# Shaping a minibinder for a Clostridium protein

The surface this binder covers has two parts: the face of a helix, and a neighboring sheet whose edge strand can pair with the binder's backbone. It belongs to a Clostridium protein containing a regulator of ribonuclease activity B domain. Every structure and outcome here comes from computation, with no experiment to confirm it.

Target sequence: MFKSINYKFKANIEKRERERLYLDTIKALKNAGSDLSKPHHIEHHFAVMHNCNITKMAESLKNEGYEVSEVYEETKEHGEKYYYFDGCKYCLVEPNIIFAESKRMTEIAAAFNEVYDGWGTKVE

Starting binder sequence: SRLRRYLRYAQREAQTDDPRAQRLARQLRRLLAERGDPDAARTPPSGPFVWSELKRREAERVVAALLG

The 68-residue binder lays its first helix across the sheet, runs a short strand beside target W119 to V123, and sets its fourth helix against target L21. Each design mutates the template, the best binder so far, and is compared with it.

## Design 1: Y9N/R12Y/F49T

Does Y9N/R12Y/F49T strengthen or weaken the complex with the target?

Prediction: It weakens it. In the template's first helix, Y9 rests on target H45 and hydrogen bonds to D86, while R12 forms a salt bridge with target E43. Binder F49, on the strand, lies against target E43, G120 and T121. Shorter side chains and a lost charge plausibly cost these contacts, but the variant has no reliable pose to check.

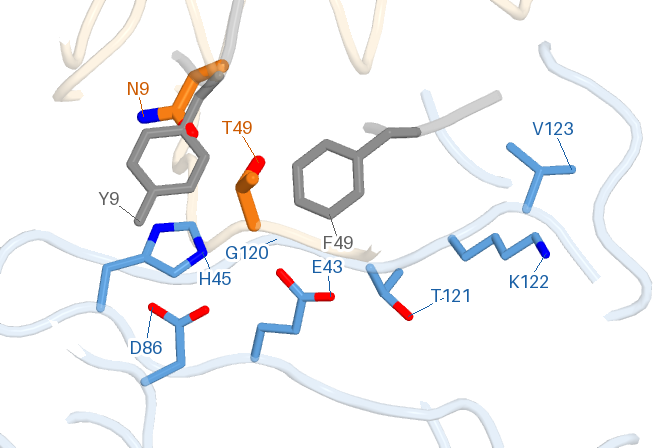
F49T and Y9N on the template's pose near target E43, H45 and D86, with old side chains gray, new ones orange and target residues blue. Throughout, dashed lines are the polar contacts of just the one model drawn; the text counts only contacts that most of the models share.

## Design 2: R4N/R8S/E53V

If the binder carried R4N/R8S/E53V, would its binding get stronger?

Prediction: No, it would weaken. Binder R4 pairs with target E74, R8 only grazes the sheet, and E53, in the fourth helix, leans on target L21 and D24. Neutral asparagine cannot keep the salt bridge, a possible cause, though the new placement is uncertain.

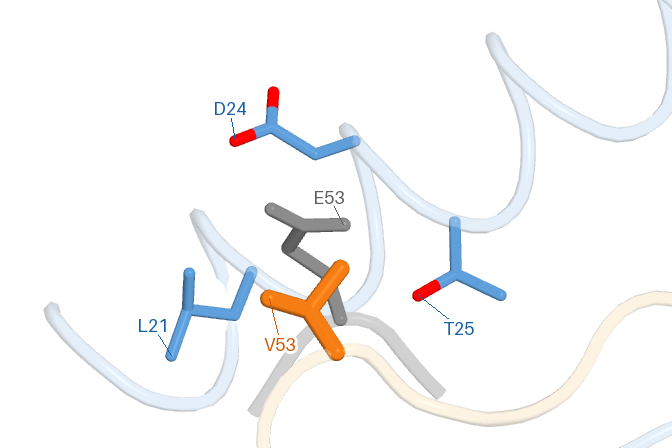
E53V beside target L21, D24 and T25.

## Design 3: R5K/P48I/K55L

Does R5K/P48I/K55L strengthen how the binder holds onto the target?

Prediction: No, binding stays roughly where it was. Binder R5 and K55 both form salt bridges with target D117, and the loop residue P48 meets target V123. Lysine keeps a positive charge at position 5, which may suffice, but no dependable pose confirms this.

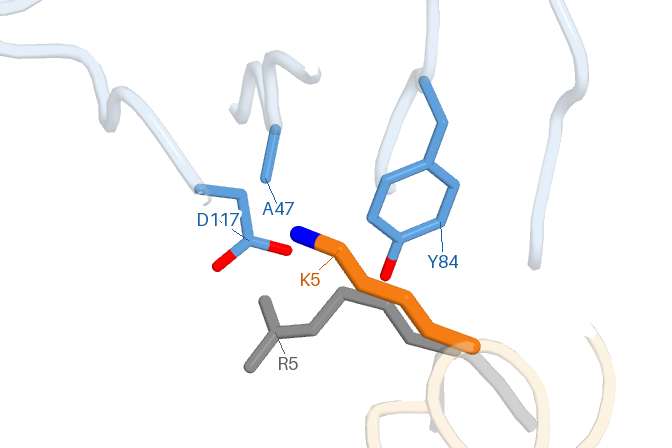
R5K on the template's pose near target A47, Y84 and D117.

## Design 4: R4S/R5H/F49I

Up, down, or flat: binding after R4S/R5H/F49I?

Prediction: Down. The arginines that reach target E74 and D117 give way to shorter, largely neutral residues, and the strand loses its ring at position 49. With the pose unresolved, the blame cannot be divided.

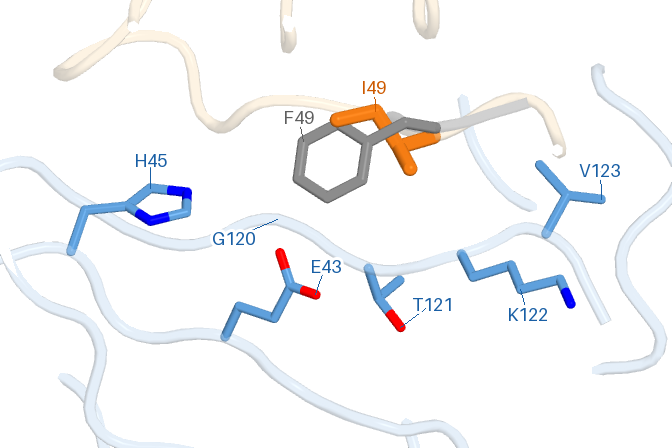
F49I near target E43, G120 and T121.

## Design 5: F49Y/V50A/L54P

Could you tell me whether F49Y/V50A/L54P weakens or strengthens the binder's grip?

Prediction: It weakens it. Binder V50 nestles against target A28 and L29, and L54 against target R18 and L21. Alanine fills less space and proline can disrupt a helix. Either may matter, although the modelled arrangement is doubtful.

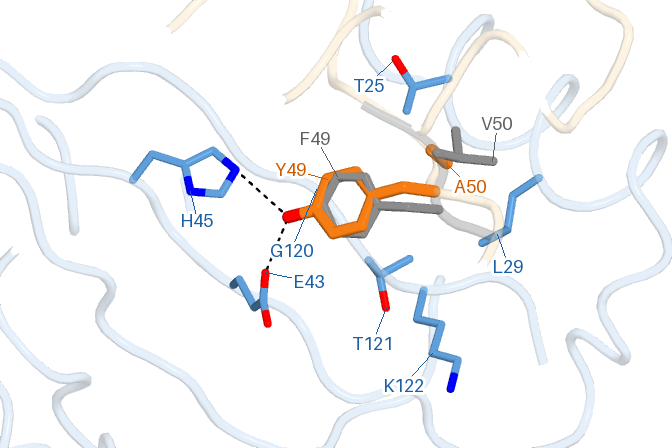
F49Y and V50A near target T25, L29, E43 and T121.

## Design 6: R4H/F49L/K55M

Does R4H/F49L/K55M strengthen or weaken the complex?

Prediction: It weakens it. Leucine keeps position 49 hydrophobic, but the binder gives up positive charges facing target E74 and D117. That probably suits this acidic sheet poorly, though no trustworthy pose emerges.

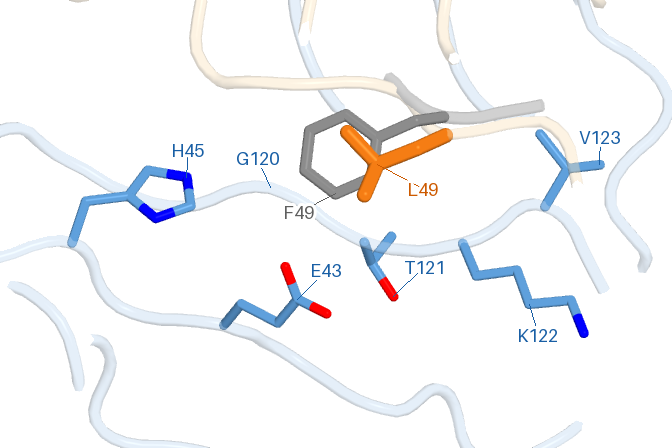
F49L near target E43, G120 and T121.

## Design 7: Q15E/F49Y/W51M

If the binder carried Q15E/F49Y/W51M, would it bind more strongly?

Prediction: No, binding would stay about the same. Binder Q15 has no lasting target contact, W51 only brushes the surface, and tyrosine preserves the ring at position 49. Little may be disturbed, though the pose is again uncertain.

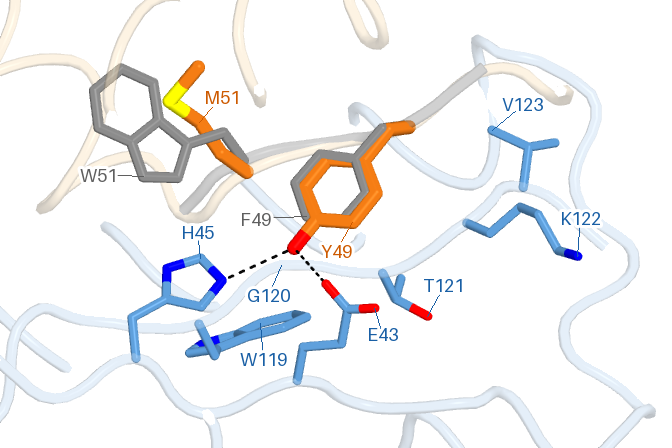
F49Y and W51M near target E43, H45 and W119.

## Design 8: F49K

Does F49K strengthen the binder's hold?

Prediction: Yes, it strengthens binding. Where phenylalanine merely lay against target E43, lysine forms a salt bridge with it and packs along target T121 and K122. Matching the acid's charge is the likely benefit. Binder R12 loses its own bridge to E43, while binder R57 gains one to target E17. F49K enters the template.

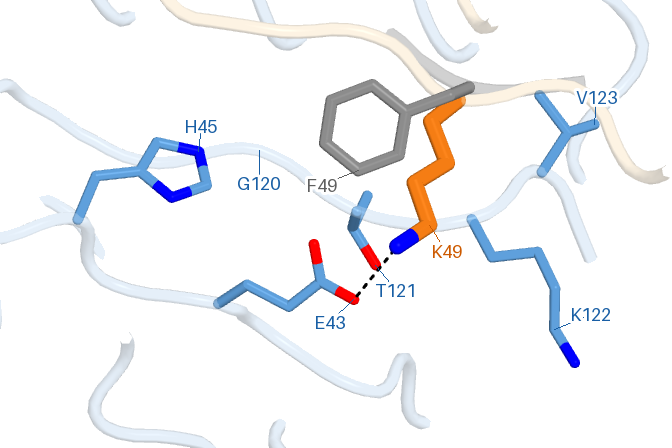
F49K beside target E43, T121 and K122.

## Design 9: L54N

Up, down, or flat: binding after L54N?

Prediction: Down. Binder L54 sits against target L21, a hydrophobic contact that the smaller, polar asparagine probably makes less well. The variant's own contacts cannot be established.

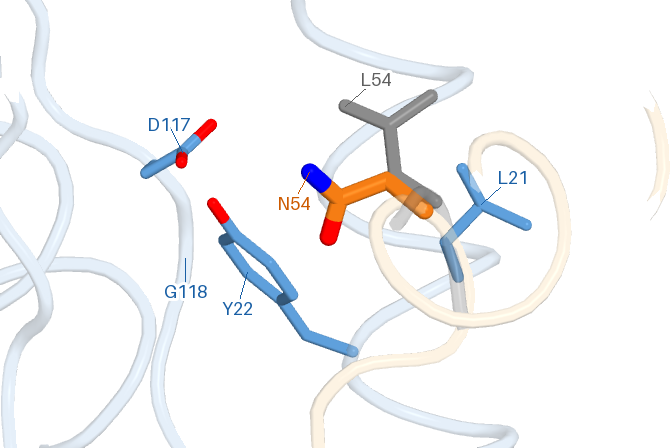
L54N near target L21 and Y22.

## Design 10: S52P/E53S/K55S

Can you say whether S52P/E53S/K55S weakens or strengthens the grip?

Prediction: It weakens it greatly. Binder S52, in the loop after the strand, pairs backbone to backbone with target W119, and proline has no amide hydrogen to offer. The serines also shorten side chains resting on target L21 and D117. Without a credible pose, all remain suspects.

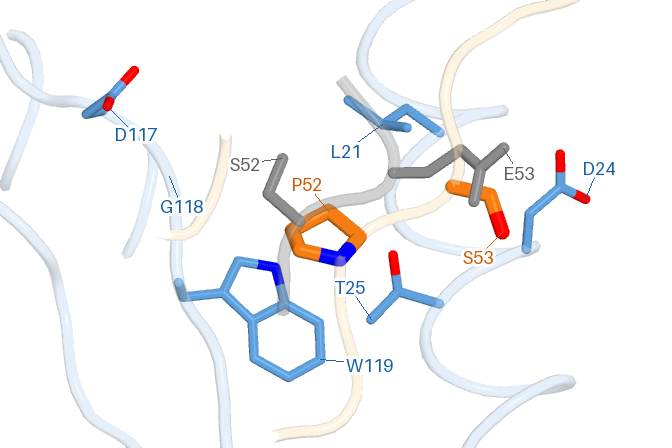
S52P and E53S near target L21, D24, T25 and W119.

## Design 11: E53K/L54N

Does E53K/L54N strengthen or weaken the complex?

Prediction: It strengthens it. Binder E53 places a negative charge beside target D24. Lysine removes that repulsion, keeps the backbone hydrogen bond to target T25 and adds packing against it. Binder N54 only skims target L21 and Y22. Since L54N alone hurts this same template, the gain points to E53K. Both are carried forward.

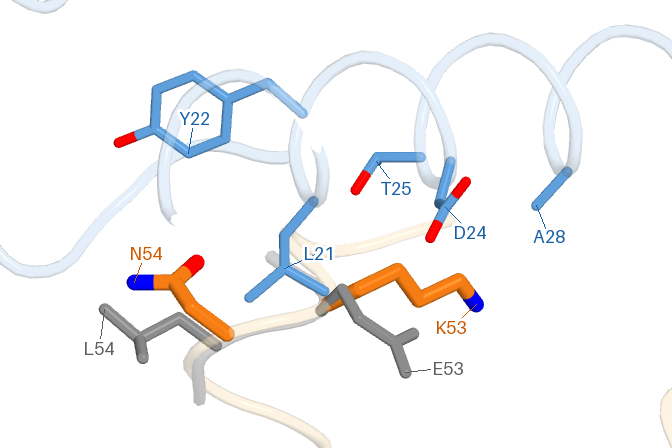
E53K and L54N beside target L21, Y22, D24 and T25.

## Design 12: R12D/P48R/S52D

If the binder carried R12D/P48R/S52D, would its binding get stronger?

Prediction: Yes, much stronger. Binder R48 retains proline's contacts with target V123 and adds a hydrogen bond to the backbone of target A32. Binder D52 keeps serine's bonds to target W119 and also packs against Y22 and G118. Position 12 has no steady contact before or after, while binder N54 now hydrogen bonds to the backbone of target R18.

Better anchoring at both ends of the strand may explain the gain, but no mutation is tested alone. All three join the template.

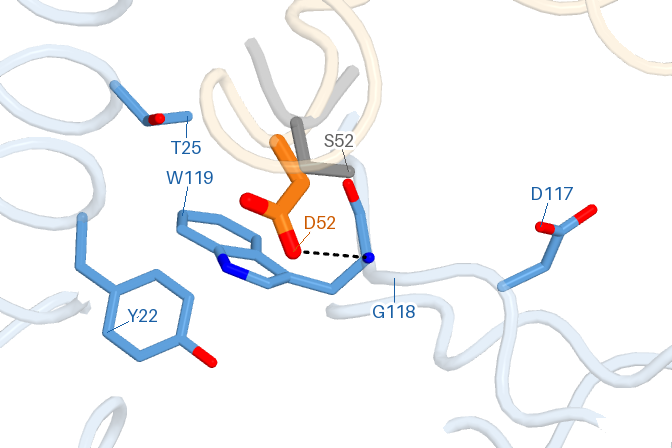
S52D beside target Y22, G118 and W119.

## Design 13: R8F/K49F

Does R8F/K49F strengthen the hold on the target?

Prediction: No, binding gets far weaker. Binder R8 has only glancing contact with the sheet, whereas K49 supplies the salt bridge to target E43. Losing it fits design 8, though R8F may contribute and the pose is unreliable.

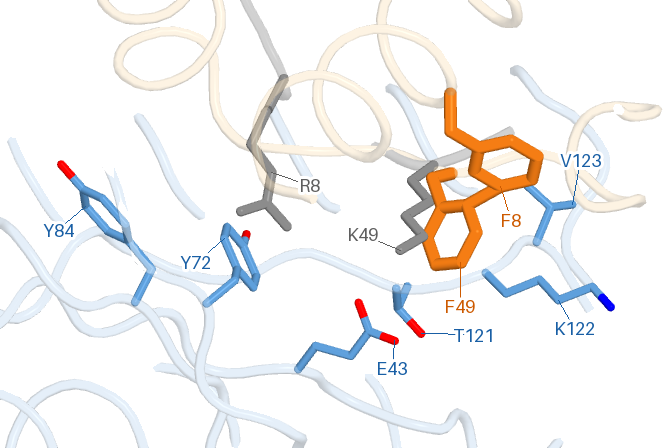
K49F and R8F near target E43, Y72, Y84 and T121.

## Design 14: K53R

Up, down, or flat: binding after K53R?

Prediction: Flat. Arginine meets target L21, D24 and T25 just as lysine does, so either long, positive side chain seems to serve. The template keeps K53.

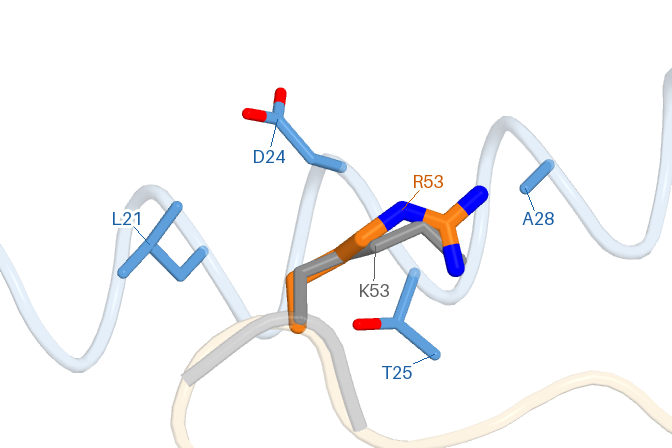
K53R against target L21, D24 and T25.

## Design 15: R4V/N54E

Would you say R4V/N54E weakens or strengthens the grip?

Prediction: It weakens it sharply. Binder V4 loses the salt bridge to target E74, and E54 loses asparagine's contacts with target R18 and L21. The pose shifts, and binder S1 lets go of the sheet. Both helices lose an attachment, so neither mutation can be singled out.

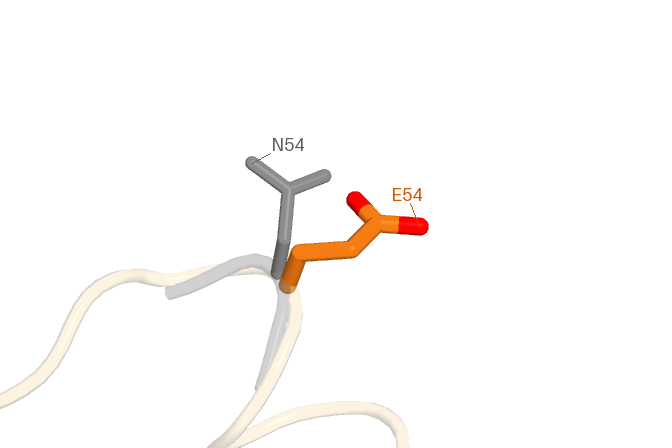
N54E, with the old binder laid onto the new pose and no target residue close enough to draw.

## Design 16: R4K/V50Y

Does R4K/V50Y strengthen or weaken the complex?

Prediction: It weakens it greatly. Despite its charge, binder K4 does not hold target E74, and binder S1 again detaches. Binder Y50 keeps its backbone bond to target T121 but trades packing on T25 for A32 and V123. Lysine may lack the reach, or tyrosine may be too bulky.

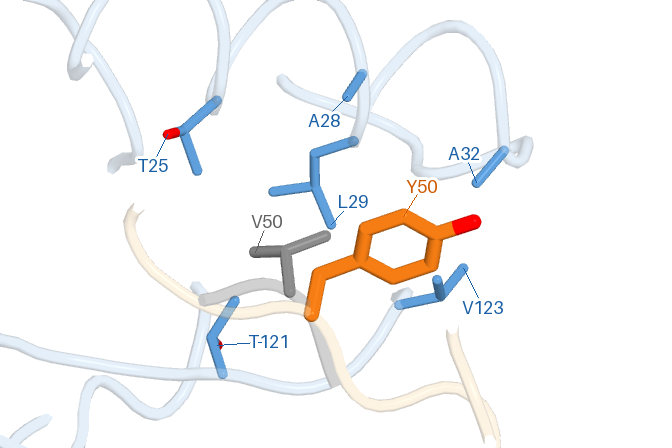
V50Y among target T25, A28, L29, A32 and V123.

## What this target wants

Design 12 is the best overall, predicted to bind far better than the start. It carries R12D/P48R/F49K/S52D/E53K/L54N.

Final binder sequence: SRLRRYLRYAQDEAQTDDPRAQRLARQLRRLLAERGDPDAARTPPSGRKVWDKNKRREAERVVAALLG

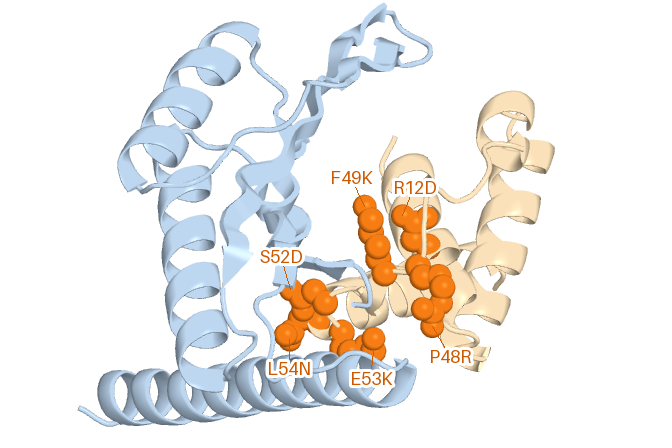
The final complex, with the target pale blue, the binder pale orange and the changed side chains as orange spheres.

The predictions favor a binder whose positions 48, 50 and 52 pair with the backbone of target V123, T121 and W119. Arginine at 48, compact valine at 50 and aspartate at 52 suit this segment, though each is judged only alongside other mutations.

They also favor positive side chains facing the target's acids: lysine at binder 49 for E43, lysine or arginine at 53 beside D24, and arginine at 4 for E74. Every design replacing R4 fares worse, always with other changes. Binder R5 and R57 add salt bridges to target D117 and E17, and N54 bonds to target R18, although L54N is unfavorable when tried alone.

The models suggest avoiding an acid at binder 53, an uncharged residue at 49 and, more tentatively, a much smaller or larger side chain at 50 or proline at 52 or 54.